Substitutions in a minibinder against a Butyrivibrio protein

The starting design was an 82-residue minibinder that laid two helices against its target, a domain of unknown function from an unclassified Butyrivibrio.

Target sequence: MHNYLRAIGFENFKSRDDIQQLIAMTVQQADSRSYVTKDGEKLLGEFCKDFADGIGICVCGEFNEQDKFLYDYYYPYVRGTRITTEEDITVSRHASRESYAGVCDDLRVGVTVIFYLQNMIPYIKVQNENRFPIRGTTLTMSALSLKGTIMMPIAKTDSDKNFAKKRTREREKLMHKARKGDETAMETLSIDDMDTYSALSKQIKTTDIYTLVDNYFMPHGVECDQYNVMGEIMECHEETNSLTGQTLEIMTINCNELIFDVCINKKDLLGEPMPGRRFKGTIWMQGFVNYPDA

Starting design: SKERKEELEVLFLYVKYKFRKLEFNLKSLLEIIEERLEESDDDDDSSKRLRRIYERLVKFIKEMNEEKEEVLKKLQKEIDEA

Backbone model:
């Protein structure tokens, strides 16, 4: 049983028979069917079925010489609603099966983000066409969660929020100049970053810093696609798993301008989600890569 | 208490996150300066200026990481005692 089945409302599907029923149903009633030849000989298939809008199960495997589908693995998913980043990604195959991890170079959260690749068939097609390296991809991030807590908003004024955004934009502008060889920009950046550290060091030494905690994005383990996060809810809504009737909560999270959707079983969410409140939880990060037509 | 322990755990993650972001920013700048220094002559005034900035940043990152480790160790002890 996949641990994250619970996140999409399958918490009572525990037996081998239950899982086989889900797999068979997904293959038979798939909303999306995708195929690709790999290494000139293997025909891979991916069958995905929604059990709520953009939320469901993908079953992956290969076809033998008699055109019989040989099941390999499945995973639960949630499709995101936003373009999270336009930065480049790197994809690598998992050791034991035809599934993939992606690595996102957008480092706004101070770490390279590892994610489970949702759309491997298009990736393999681009690889077959020898189109790598490819520029102009975008990435939609989304995540499943098994446990979350809703936190009330922090006490920050609109002026405070606008000042922080201005500083971020100014730093990005200076970094652009520095990459082009502007030595004054390099010196200004070094002074500004040292000042940022001095301010942080001072704040840490006071007992009131924890009342100002606004967001964080931290790996849950070494080199894994799971994270401990706190971020602001931009919007949220409920969905219902069409097979089980279980209520799911979908939240669009802003974590330091990294924007992604989180799906959690409503029974595993403590507190009432609402735009402006914050989500705190552990998530399994997934990604859907959007390839340019050219 | 349980509530206090949870607050300390949130603070621990936040502090760790803030230091990580700052270290990333500093190292990104350091890499840009390194590339510039590799392309320039050692004897001109521009190269000497950049080398001073580079050396200051390297020392600063070291001092920052030492403080980070001290702070996180104290917070972990408080978490364990709560």
């Amino acid at each position: 049983m996949h641990n994250y089945l619970r996140a999409i409302g399958f918490e009572n599907f525990k037996s081998r028979d239950d899982i086989q029923q889900l797999i068979a149903m997904t293959v038979q009633q798939a909303d999306s069917r995708s195929y690709v030849t790999k290494d000139g000989e293997k025909l891979l298939g991916e069958f995905c079925k929604d059990f709520a809008d953009g939320i469901g199960i993908c079953v992956c495997g290969e076809f033998n010489e008699q055109d019989k589908f040989l099941y390999d693995y499945y995973y639960p998913y949630v499709r995101g609603t936003r373009i999270t980043t336009e930065e480049d990604i790197t994809v690598s195959r998992h050791a034991s099966r035809e599934s993939y991890a992606g690595v996102c170079d957008d480092l706004r959260v101070g770490v390279t983000v590892i994610f489970y690749l949702q759309n491997m068939i298009p990736y393999i097609k681009v690889q077959n066409e020898n189109r790598f390296p490819i520029r102009g991809t975008t990435l939609t991030m989304s995540a499943l969660s098994l446990k979350g807590t809703i936190m009330m908003p922090i006490a920050k004024t609109d002026s405070d929020k606008n000042f922080a955004k201005k500083r971020t934009r100014e730093r990005e502008k200076l970094m652009h100049k520095a990459r082009k060889g502007d030595e004054t920009a390099m010196e200004t950046l070094s002074i500004d970053d040292m000042d940022t550290y001095s301010a942080l060091s001072k704040q840490i030494k006071t007992t009131d810093i924890y009342t100002l905690v606004d967001n964080y994005f931290m790996p849950h383990g070494v080199e894994c696609d799971q994270y401990n996060v706190m971020g602001e809810i931009m919007e949220c809504h409920e969905e219902t798993n069409s097979l089980t009737g279980q209520t799911l909560e979908i939240m669009t999270i802003n974590c330091n301008e990294l924007i992604f959707d989180v799906c959690i079983n409503k029974k595993d969410l403590l507190g009432e989600p609402m735009p402006g409140r914050r989500f705190k939880g552990t998530i399994w990060m997934q990604g859907f890569v959007n390839y340019p037509d050219a | 208490s349980k509530e206090r322990k949870e607050e300390l755990e949130v603070l621990f993650l936040y502090v760790k996150y803030k230091f990580r972001k700052l270290e990333f920013n500093l190292k990104s700048l350091l890499e840009i300066i390194e590339e510039r220094l590799e392309e320039s002559d050692d004897d001109d005034d521009s190269s000497k200026r950049l080398r001073r900035i580079y050396e200051r940043l390297v020392k600063f990152i070291k001092e920052m990481n030492e403080e980070k480790e001290e702070v996180l160790k104290k917070l972990q002890k408080e978490i364990d005692e709560a």

Helix 1 ran past target Val213, Tyr216 and Met218, crossed the loop around Gly110 and reached Ala178. Helix 2 followed the target's helical surface from Glu183 to Ile204. Below, residues numbered above 100 are the target's, and the rest are the binder's. Every structure and binding outcome here was computed, not measured. Each trial altered the best design so far, called the template.

1. E7D+Y17F changed binder Glu7, which grazed target Tyr210, and Tyr17, which lay against Val109 and residues 215 to 218, hydrogen bonding to Asn215. With these substitutions, the complex was predicted to be far less stable. Asp7 hydrogen bonded to Tyr210, but Phe17 kept only glancing contacts, and its neighbours lost contacts with Tyr216 and Met218. Loosening along this target strand probably hurt, though neither substitution could be blamed alone.

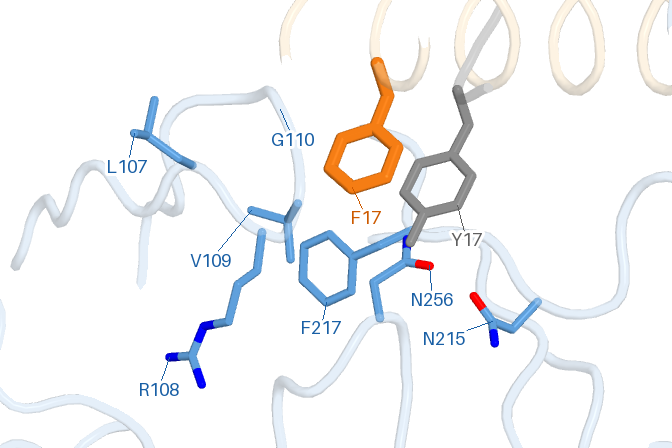
Y17F near target Val109, Asn215 and Phe217, with the old side chain gray, the new one orange and target residues blue. Only one of the repeated predictions is pictured each time, with dashes for its possible hydrogen bonds; the text follows the consensus of the predictions, so the two can differ.

2. K21S+S46K replaced Lys21, which rested on target Gly110, and Ser46, which hydrogen bonded to Glu183. Once they were made, the binder was expected to bind far worse. Ser21 only brushed Leu107, Lys46 met Glu183 without the hydrogen bond, and helix 1 shed contacts with Val109, Tyr216 and Met218. A weaker hold on that loop and strand may have been responsible.

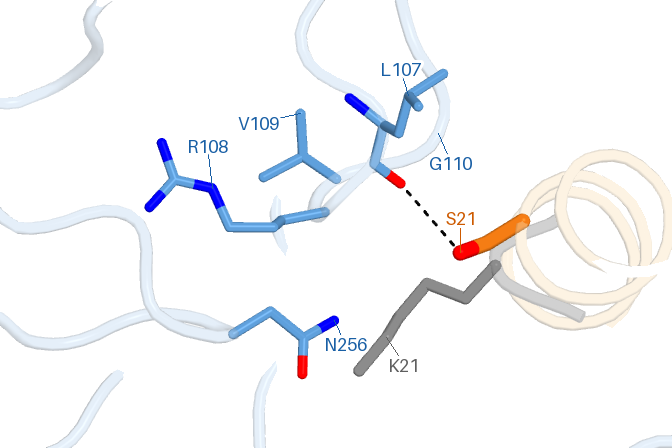
K21S beside the target segment from Leu107 to Gly110.

3. L22H+L50K altered Leu22, which sat against target Asp193, Thr196 and Tyr197, and Leu50, which touched Glu183. The prediction was that this variant might well bind less tightly than the template. His22 kept Tyr197 and reached Leu200 but left Asp193 and Thr196, while Lys50 touched Glu183 and Met186. Putting polar groups in place of two interface leucines plausibly carried a desolvation cost.

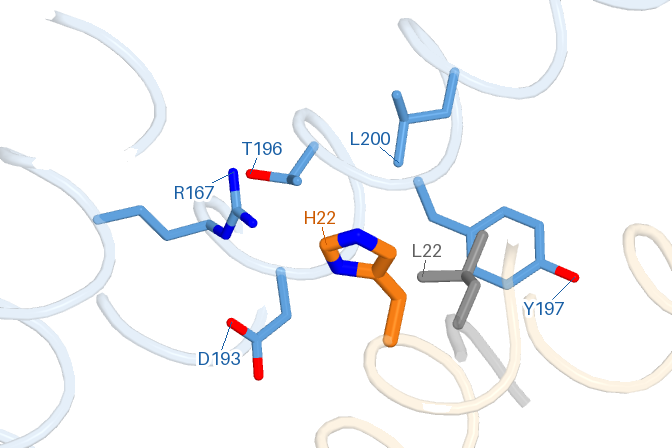
L22H with target Asp193, Thr196, Tyr197 and Leu200.

4. R36K+E67R changed Arg36, which formed a salt bridge with target Glu183 and touched Met186, and Glu67, which hydrogen bonded to Tyr197 and Ser201. In a word, the predicted effect was neutral. Those polar bonds disappeared, although Arg67 leaned on Tyr197. New hydrogen bonds from binder Glu7 and Tyr14 may have compensated. The starting design remained the template.

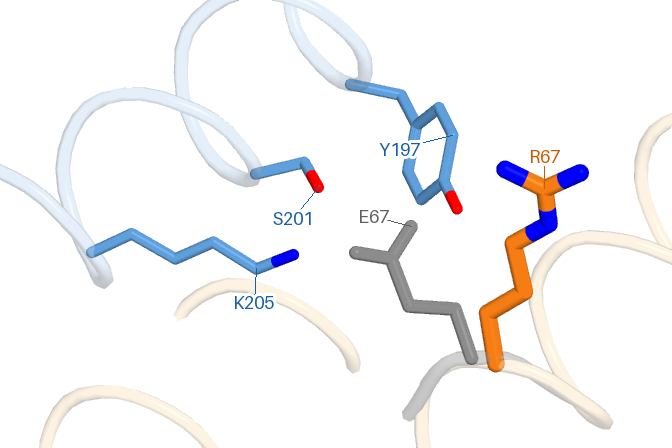
E67R with target Tyr197, Ser201 and Lys205.

5. E7M+V10D replaced Glu7, at the fringe of target Tyr210, and Val10, which touched Val213. Benchmarked against the template, the variant ranked higher for predicted binding, and both substitutions were carried forward. Met7 settled against Tyr210, while Asp10 hydrogen bonded to Tyr216 and formed a salt bridge with Lys280. A carboxylate likely suited these partners better than valine, though the methionine could have contributed too.

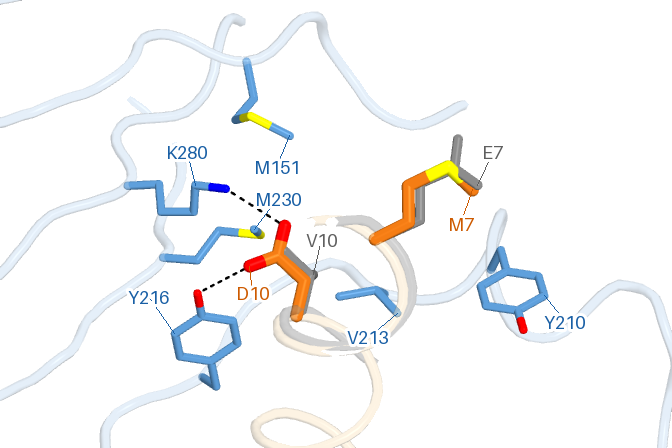
V10D and E7M with target Tyr210, Val213, Tyr216 and Lys280.

6. Y17F+L50I+I53M altered Tyr17, then lying along target residues 216 to 218 and hydrogen bonding to Asn256, plus Leu50 and Ile53, which touched Glu183 and Glu187 respectively. With all three, the modelled complex was about as stable as before, and the template stayed. Ile50 kept Glu183, and Met53 added Met186 and Ser190. Unlike in trial 1, Phe17 remained on the strand, suggesting that a seated ring mattered more than its hydroxyl.

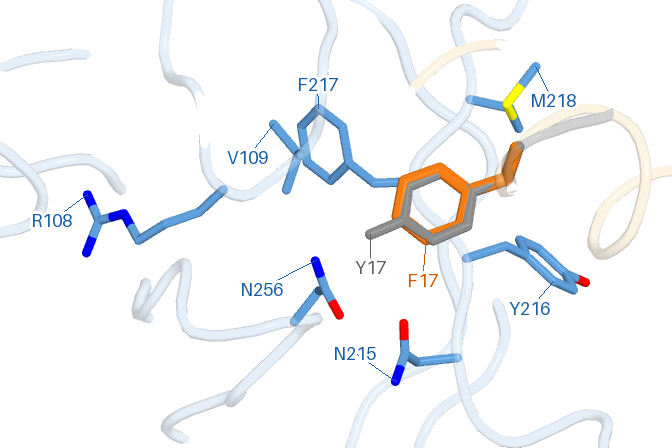
Y17F with target Val109, Tyr216, Phe217, Met218 and Asn256.

7. F24L+R49T+E67Q changed Phe24, which lay on target Leu107 and Gly110, Arg49, salt bridged to Glu187, and Glu67, bonded to Tyr197 and Ser201. So altered, the binder was predicted to bind worse. Gln67 preserved both hydrogen bonds, but Leu24 scarcely reached the target and Thr49 lost the salt bridge. Losing the aromatic contact was a plausible cause, though it was not tested alone.

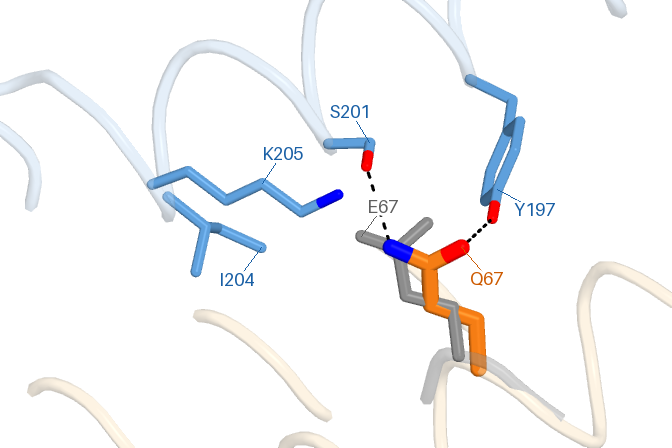
E67Q with target Tyr197, Ser201 and Ile204.

8. Y14F+R20I replaced Tyr14, which touched target Val213 and hydrogen bonded to the Leu212 backbone, and Arg20, which contacted Val111, Met218 and Pro219. Modelling suggested that the variant might well bind as tightly as the template, which was retained. Phe14 rested on Leu212 and Val213, and Ile20 kept Met218, so nonpolar contact apparently sufficed.

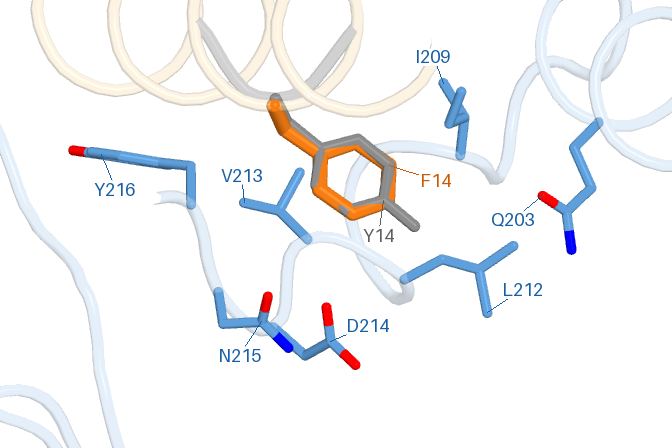
Y14F with target Ile209, Leu212 and Val213.

9. L13F+R20V altered Leu13, which touched target Tyr216, and Arg20, again on Val111, Met218 and Pro219. The computed verdict, in a word, was neutral, and neither was kept. Phe13 added Asn228, while Val20 made only marginal contact. Either the changes offset each other or position 20 contributed little.

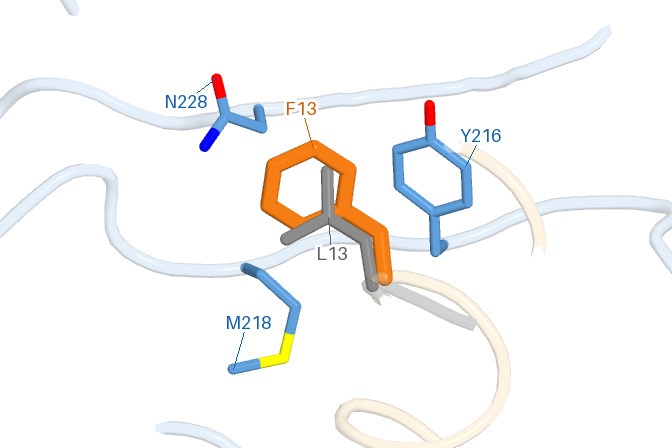
L13F with target Tyr216, Met218 and Asn228.

10. R49A+L57Y+E67L changed Arg49, paired with target Glu187, Leu57, resting on Ser190, and Glu67, bonded to Tyr197 and Ser201. The variant ranked about level with the template for predicted binding and was not adopted. Ala49 lost the salt bridge, and Leu67 touched its partners without hydrogen bonds. However, Tyr57 hydrogen bonded to Asp193 and binder Arg56 paired with Glu187, perhaps balancing the losses.

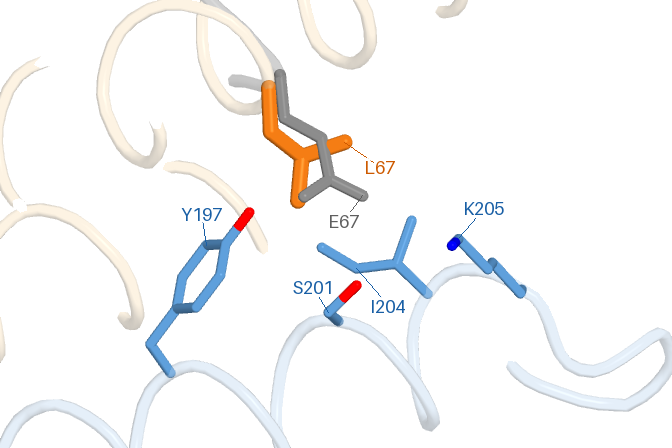
E67L with target Tyr197, Ser201 and Ile204.

11. L26I+I32A replaced Leu26, which touched target Asp193, and Ile32, which sat among Met175, Ala178, Arg179 and Met186. With this pair, the complex was predicted to be more stable, and the variant became the template. Ile26 kept Asp193, Ala32 kept Ala178 and Arg179, and binder Ser28 now met Met175. Binder Arg36 and Arg49 also engaged Glu183 further. The small alanine may have let the helices settle closer, though its effect was not separated from that of Ile26.

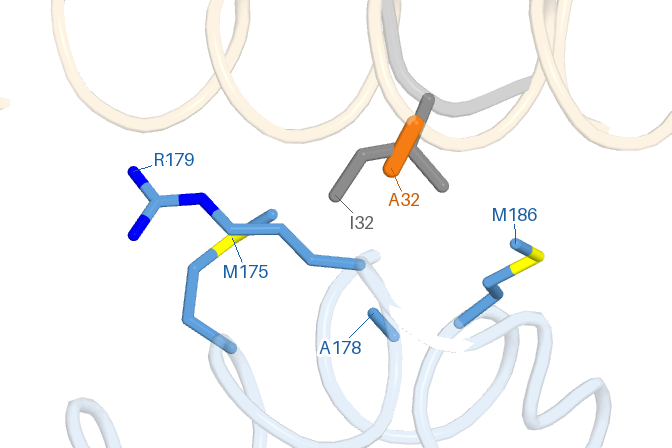
I32A with target Met175, Ala178, Arg179 and Met186.

12. R20N+F60L+E67H altered Arg20, on target Met218 and Pro219, Phe60, on Met194 and Tyr197, and Glu67, bonded to Tyr197 and Ser201. Once these were made, the binder was expected to bind better, and all three entered the template. Asn20 hardly met the target, Leu60 kept both partners, and His67 hydrogen bonded to Tyr197 and touched Ser201. Binder Glu63 reached Tyr197, and Asn25 traded a backbone hydrogen bond with Arg171 for one to the Leu107 backbone. These contacts did not clearly explain the gain.

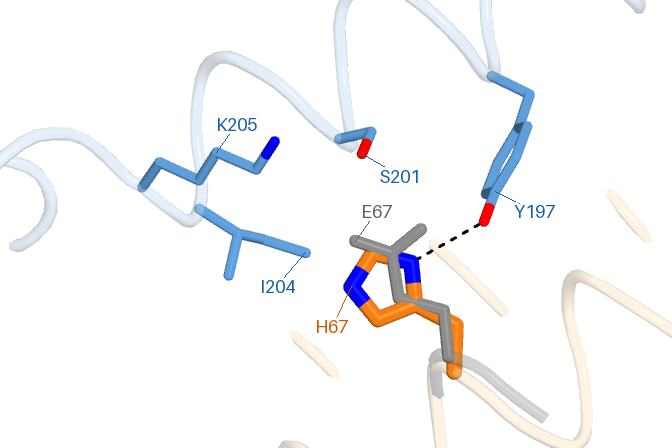
E67H with target Tyr197, Ser201 and Ile204.

13. S46G+R56A trimmed Ser46, which hydrogen bonded to target Glu183, and Arg56, which lay on Met194. By prediction, the variant might well bind as tightly as the template, which stayed unchanged. Both new residues nearly lost touch with their partners, suggesting that these contacts were dispensable.

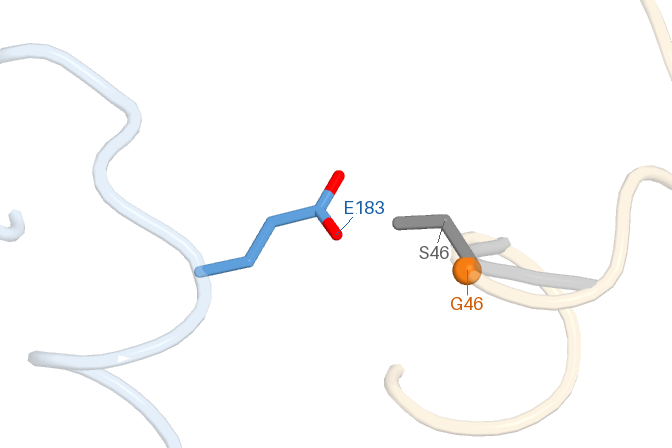
S46G with target Glu183.

14. K18R+N25H changed Lys18, which touched target Leu200, and Asn25, which hydrogen bonded to Arg171 and the Leu107 backbone. Set against the template, the variant ranked about equally for predicted binding and was not kept. His25 reproduced the asparagine's contacts, which probably explained the tie, and a new hydrogen bond from Arg18 to Gln203 brought no evident benefit.

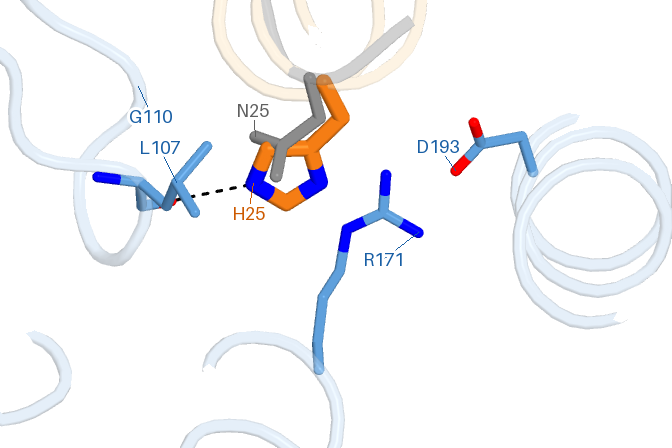
N25H with target Leu107, Gly110 and Arg171.

The best design came from trial 12 and carried E7M+V10D+R20N+L26I+I32A+F60L+E67H. It ranked far above the start for predicted binding, and its interface was modelled with confidence.

Final design: SKERKEMLEDLFLYVKYKFNKLEFNIKSLLEAIEERLEESDDDDDSSKRLRRIYERLVKLIKEMNEHKEEVLKKLQKEIDEA

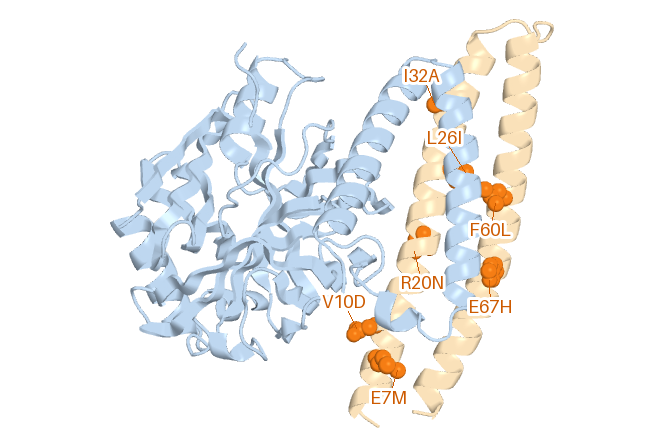
The whole final complex, with the target pale blue, the binder pale orange and side chains that differ from the start as orange spheres.

On helix 1, the predictions favored methionine at 7 against target Tyr210 together with aspartate at 10 facing Tyr216 and Lys280. They favored keeping aromatic rings at 14, 17 and 24, beside target Val213, the 216 to 218 strand and the Leu107 loop respectively, and a hydrogen-bonding side chain at 25. Isoleucine at 26 with a small alanine at 32 suited the target's helices. On helix 2, leucine at 60 and histidine at 67 flanked target Tyr197 and were favored in company with Asn20. Each gain belonged to a group of substitutions, not to any single one.

Binder positions 20, 56 and 67 tolerated varied side chains, and individual polar bonds to target Glu183 and Glu187 were often expendable. The predictions argued against combinations that unseated the ring at 17, shortened Lys21 while putting lysine at 46, made Leu22 and Leu50 polar, or shrank Phe24 along with Arg49.